The target is a Gammaproteobacteria protein with a peptidase S24/S26A/S26B/S26C domain: MSPISLQVLGDSMAPEFPDGCVVVSEPAGAVHDGCYVIADYKGETILRQLRLTAGEWYLEPLNSKYPHLKIDGPENIRGIVIQRAGRRRADRRSYL

The starting binder is an antibody Fv, with a heavy chain (HC) and a light chain (LC), each numbered sequentially: VH: EVQLVESGGGLVQPGGSLRLSCAASGFTFSDSFQSWVRQAPGKGLEWVSLILLLGSTLYADSVKGRFIISRDNSKNTLYLQMNSLRAEDTAVYYCARFSLVEGEAVWGQGTTVTVSS VL: DIQLTQSPSFLSASVGDRVTITCRASQGILFFLAWYQQKPGKAPKLLIYGADDLQSGVPSRFSGSGSGTEFKLTISSLQPEDFATYYCQQYLLGEPYTFGQGTRLEIK

The target site spans strands bearing Val22, Val24, Glu26 and Ile82, the N-terminal stretch around Pro3, and an arginine-rich segment from Arg87 to Arg93. All structures and outcomes here are computed predictions, untested by experiment. Each mutant is built on and compared with the incumbent, the best design so far.

## Mutant 1

What do HC L54D and LC G94L do together?

Result: They are predicted to destabilize the complex severely, leaving no reliable binding mode. In the incumbent, HC Leu54 of CDR-H2 lies against target Glu26, Ile82 and Leu96, while LC Gly94 only grazes the target. Aspartate probably suits neither those hydrophobic neighbors nor the acid, but the two mutations cannot be separated.

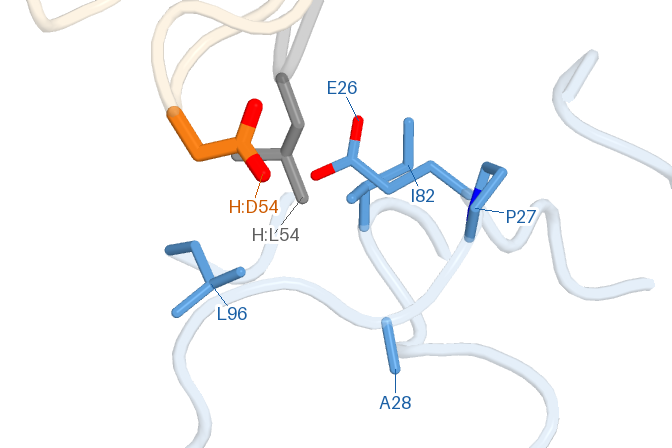
HC L54D near target Glu26, Ile82 and Leu96, with the old side chain gray, the new one orange and target residues blue. In every panel, a dashed line is a polar contact in that particular model; some don't hold up in repeat predictions, and the text doesn't count them.

## Mutant 2

How does HC L54D fare with HC G55D and LC L30Q?

Result: The combination is expected to hurt badly, and no credible pose emerges. The backbones of HC Leu54 and Gly55 hydrogen-bond to target Glu26 in the incumbent, so added carboxylates plausibly repel it. LC Leu30 only brushes target Val22, and its share is unknown.

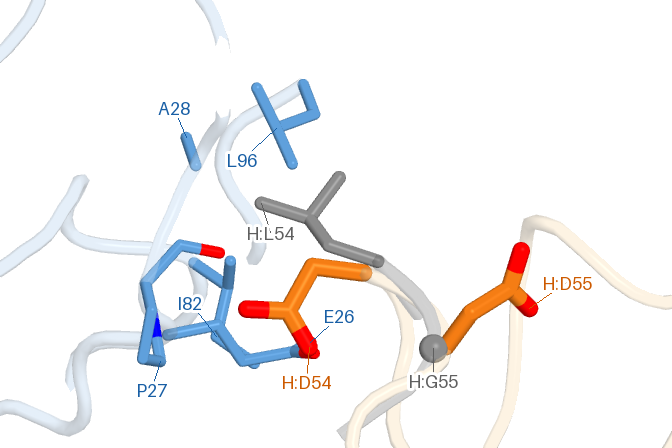
HC L54D and G55D, overlaid on the incumbent's pose, near target Glu26, Ile82 and Leu96.

## Mutant 3

What follows from HC S56P, LC F31M and LC Y49D?

Result: Binding is predicted to be greatly impaired, with no dependable pose. Proline lacks the hydroxyl and backbone NH that HC Ser56 can offer target Glu26. LC Phe31's ring, against target Ala85 to Arg87 and Arg92, also goes, as does LC Tyr49's hydrogen bond to target Arg89. Any of these could matter.

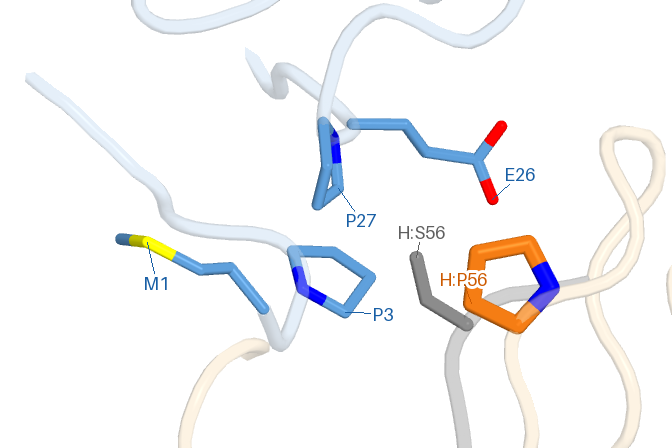
HC S56P beside target Pro3, Glu26 and Pro27.

## Mutant 4

What is the effect of HC L52F?

Result: Predicted binding is essentially unchanged, and the incumbent stays. Like leucine, phenylalanine rests on target Pro3 and Glu26, suggesting that this CDR-H2 position has room for a ring but gains nothing from it.

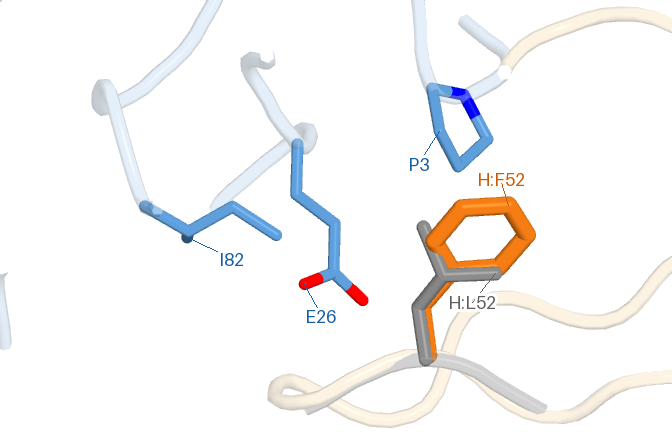
HC L52F with target Pro3, Glu26 and Ile82.

## Mutant 5

What does LC G94P do in CDR-L3?

Result: It is predicted to stabilize the complex, and this mutant becomes the incumbent. Proline only skims target Ser2, Pro3 and Ile4, but neighboring LC Leu93 shifts from target Val24 onto Pro3 and Ile4. Replacing flexible glycine may hold the loop in a shape that fits the target's N-terminus.

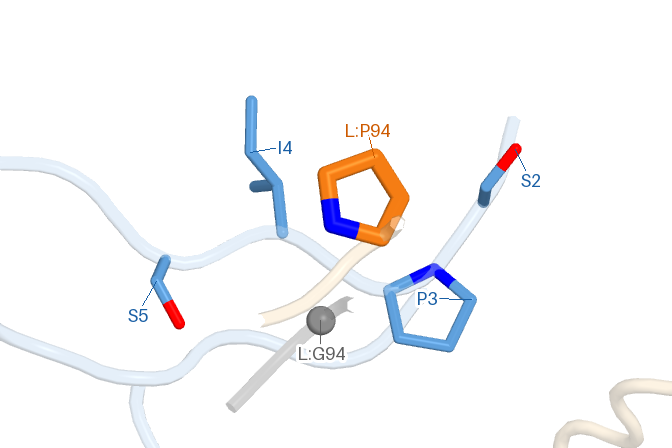
LC G94P beside target Ser2, Pro3, Ile4 and Ser5.

## Mutant 6

How do HC L58A, HC V101A and LC P94E compare?

Result: Together they are expected to hurt. HC Ala58 no longer reaches target Pro3, and HC Ala101 keeps target Arg92 but loses Gln83. LC Glu94 makes no lasting contact, and LC Leu93 slips back toward target Val24. Reduced packing and a looser loop could both contribute.

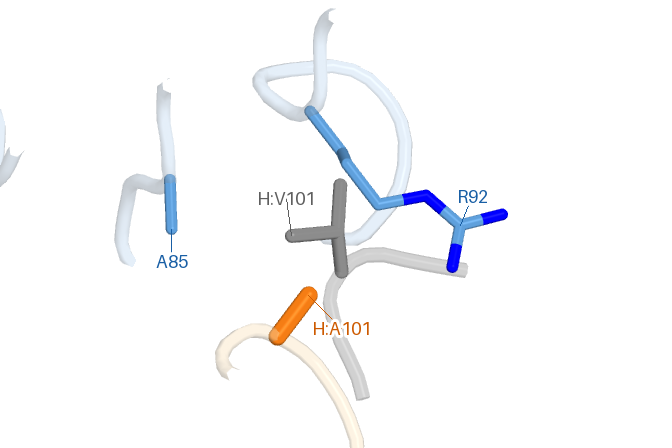
HC V101A near target Ala85 and Arg92, with the incumbent overlaid on the mutant's pose.

## Mutant 7

What happens with LC L93N?

Result: The mutation is predicted to be about neutral and is not kept. Asparagine gives up leucine's packing on target Pro3 and Ile4, while HC Leu100 picks up target Val24. The leucine side chain seems dispensable, or its loss is offset.

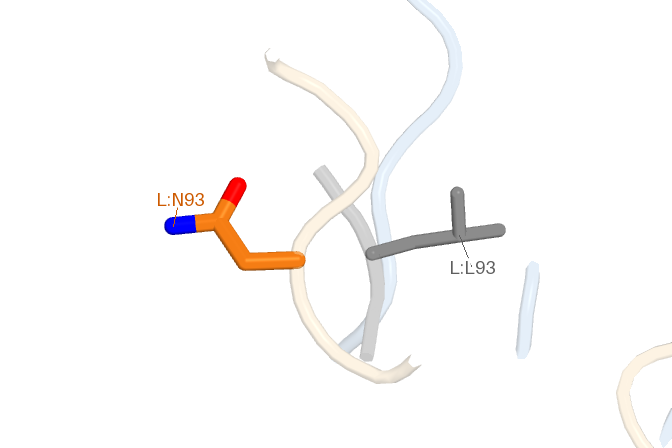
LC L93N, with the incumbent overlaid on the mutant's pose and no target residue near enough to draw.

## Mutant 8

How does HC L58R fare?

Result: Little difference is expected, so leucine stays. Arginine also leans on target Pro3, perhaps through its aliphatic stem, and forms no salt bridge with the target.

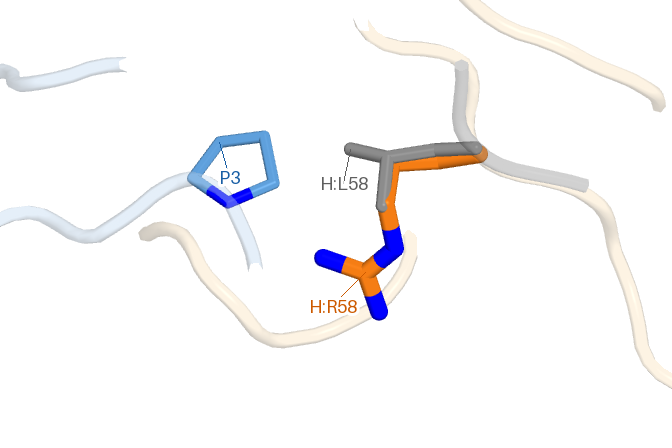
HC L58R next to target Pro3.

## Mutant 9

What comes of pairing LC D52F with LC L92P?

Result: Predicted binding holds level, and neither is kept. LC Asp52's salt bridge to target Arg87 gives way to phenylalanine packing on that arginine, possibly an even trade. LC Pro92 grazes target Ser5 as leucine does, though LC Leu93 loses target Pro3 and Ile4.

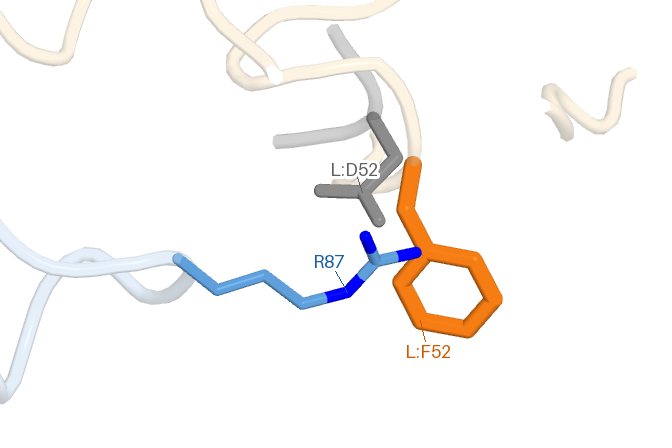
LC D52F next to target Arg87.

## Mutant 10

What does HC L54G do?

Result: This mutation alone is predicted to destabilize the complex drastically, and no trustworthy pose remains. Glycine could still offer a backbone hydrogen bond to target Glu26, but cannot cover target Ile80, Ile82 and Leu96. Leucine therefore looks like a hydrophobic anchor, which also fits both L54D mutants.

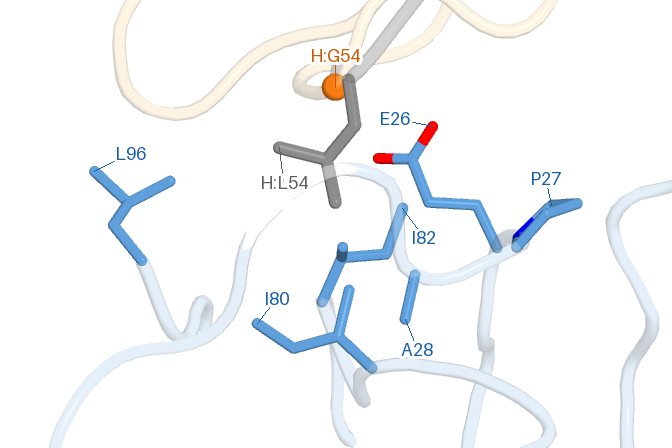
HC L54G among target Glu26, Ile80, Ile82 and Leu96.

## Mutant 11

What is the effect of HC S56N with LC F31S?

Result: The pair is predicted to impair binding. HC Asn56 loses target Pro3 but preserves the hydrogen bonds to Glu26 and adds one to the Pro27 backbone. LC Ser31 abandons the ring's packing on target Ala85, Gly86 and Arg87. That seems the likelier cost, though neither mutation is tried alone.

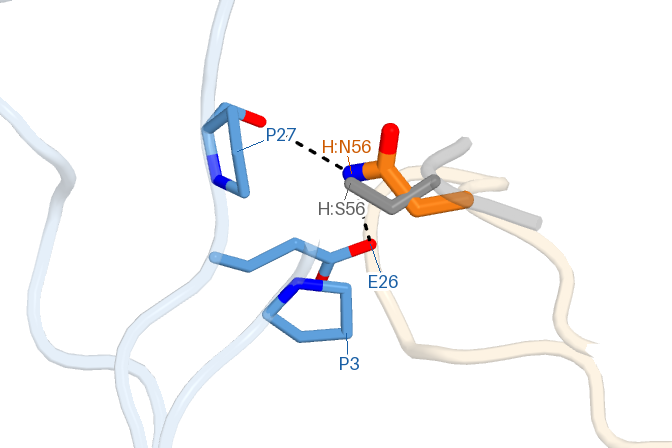
HC S56N with target Pro3, Glu26 and Pro27.

## Mutant 12

How do HC L100I and LC Y91F fare?

Result: They are expected to help, and both enter the incumbent. In CDR-H3, HC Leu100 has no persistent target contact, whereas isoleucine sits against target Gln83 and Ala85 and makes a backbone hydrogen bond to Arg92. Its branching may position the loop better. Neither residue at LC 91 steadily touches the target, but an indirect contribution is possible.

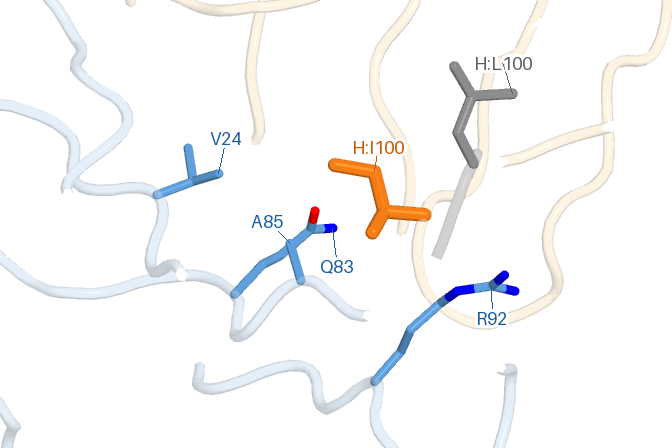
HC L100I with target Val24, Gln83, Ala85 and Arg92.

## Mutant 13

What follows from HC F33A in CDR-H1?

Result: Alanine is predicted to destabilize the complex. It cannot reach target Ile82 and Gln83, which the ring covers, and HC Leu58 and LC Pro94 lose contacts with the target's N-terminus. The ring probably helps seat the wider interface.

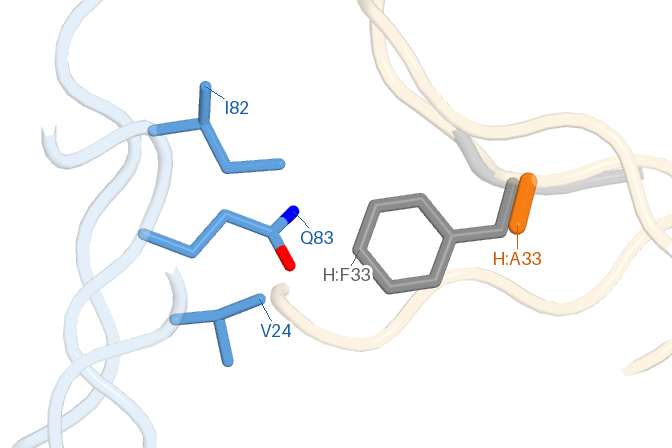
HC F33A facing target Val24, Ile82 and Gln83.

## Mutant 14

What do HC I100L, HC E102D and LC F91Y do?

Result: Impaired binding is predicted. Back as leucine, HC 100 touches target Gln83 but loses Ala85 and the bond to Arg92. HC Asp102 makes a backbone hydrogen bond to target Arg89, and LC Tyr91 has no stable target contact. This agrees with mutant 12, without isolating either reversal.

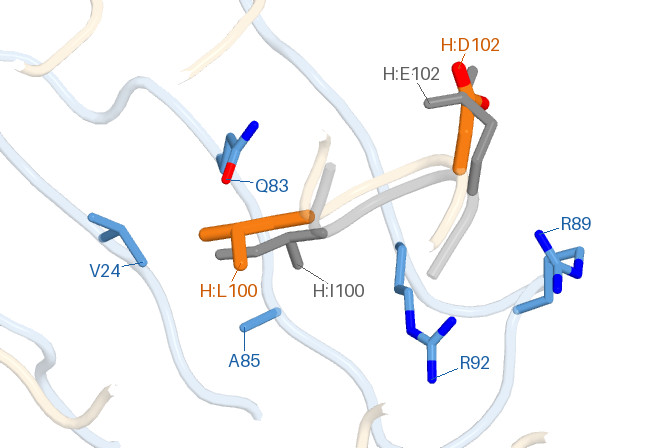
HC I100L and E102D near target Gln83, Ala85, Arg89 and Arg92.

## Mutant 15

What comes of HC Q34M, LC F32L and LC L54W?

Result: The trio is predicted to improve binding and is carried forward. LC Leu32 trades packing on target Val22 and Ala85 for glancing contacts, LC Trp54 just brushes target Arg89, and HC Met34 has no steady target contact. These changes hardly explain the gain. It may be indirect: HC Phe33 now reaches target Val24, LC Leu30 meets Gln7, and LC Asp53 hydrogen-bonds to the Arg89 backbone.

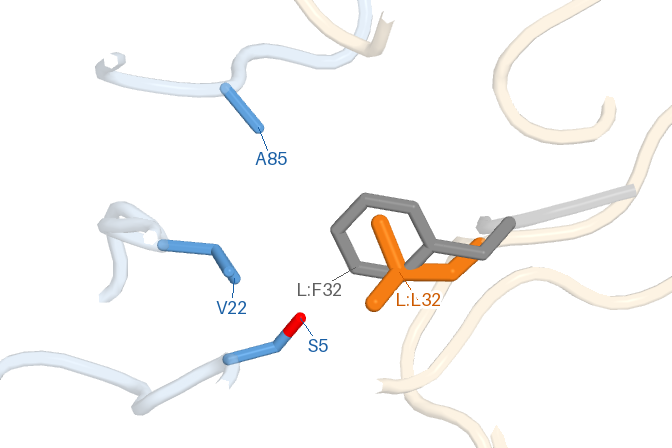
LC F32L with target Ser5, Val22 and Ala85.

## Mutant 16

How does LC P94S compare?

Result: Serine is expected to hurt. Like proline it makes only faint contact, but LC Leu93 loses target Pro3 and its backbone hydrogen bonding to Ser5. This supports the inference that proline works by shaping the loop.

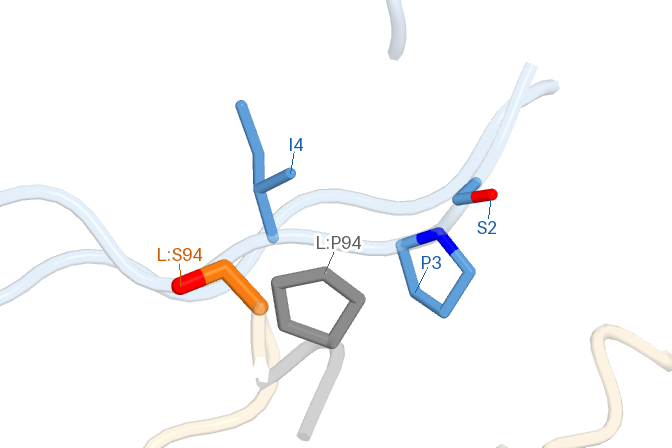
LC P94S beside target Ser2, Pro3 and Ile4.

## Mutant 17

What happens with HC L52Y and HC S99Y?

Result: A large destabilization of the complex is predicted. HC Tyr52 keeps target Pro3 and Glu26. HC Tyr99 newly reaches target Arg92, while HC Val101 loses Gln83 and LC Tyr49 loses Arg92, although HC Glu102 gains a salt bridge there. Since phenylalanine is tolerated at HC 52, crowding in CDR-H3 is a reasonable suspect, but Tyr52's hydroxyl cannot be excluded.

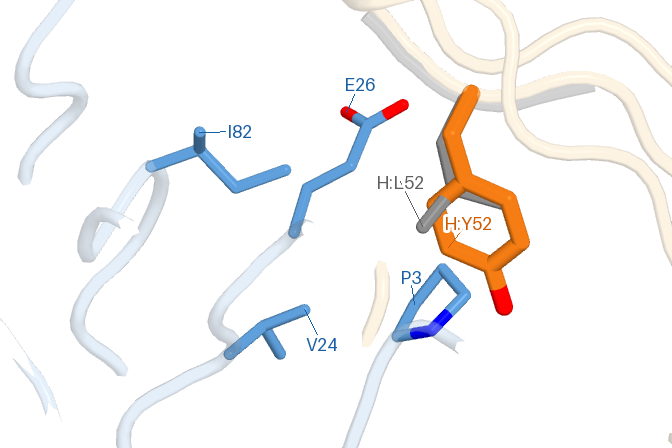
HC L52Y with target Pro3, Val24, Glu26 and Ile82.

## What the target wants

The best design is mutant 15, carrying HC Q34M and L100I with LC F32L, L54W, Y91F and G94P. It is predicted to bind far better than the start: VH: EVQLVESGGGLVQPGGSLRLSCAASGFTFSDSFMSWVRQAPGKGLEWVSLILLLGSTLYADSVKGRFIISRDNSKNTLYLQMNSLRAEDTAVYYCARFSIVEGEAVWGQGTTVTVSS VL: DIQLTQSPSFLSASVGDRVTITCRASQGILFLLAWYQQKPGKAPKLLIYGADDWQSGVPSRFSGSGSGTEFKLTISSLQPEDFATYYCQQFLLPEPYTFGQGTRLEIK

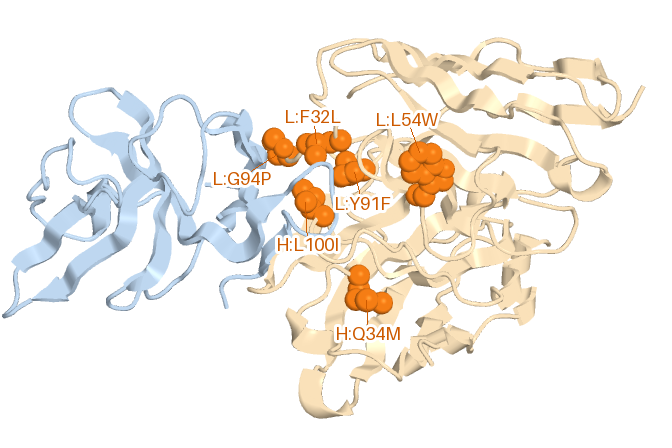
The final complex, with the target pale blue, the binder pale orange and side chains that differ from the start as orange spheres.

The predictions favor hydrophobic cover for target Ile82 and its surroundings, from leucine at HC 54 and an aromatic ring at HC 33. They favor CDR-H2 hydrogen-bond donors around target Glu26, supplied by the backbone of HC 53 to 56 and the Ser56 hydroxyl. Proline is preferred at LC 94, beside the backbone pairing of LC 93 with target Ser5.

With less certainty, they favor HC Ile100 and LC Phe31 against target Ala85. In the final model, LC Asp52, LC Asp53 and HC Glu104 pair with the target's arginines, though the bridge from LC Asp52 appears replaceable. HC 52, HC 58 and LC 93 each tolerate a substitution.

The predictions argue against shrinking HC 54 or HC 33 and against glycine or serine at LC 94. Combined mutants also caution against acids near target Glu26, proline at HC 56 and a bulky residue at HC 99.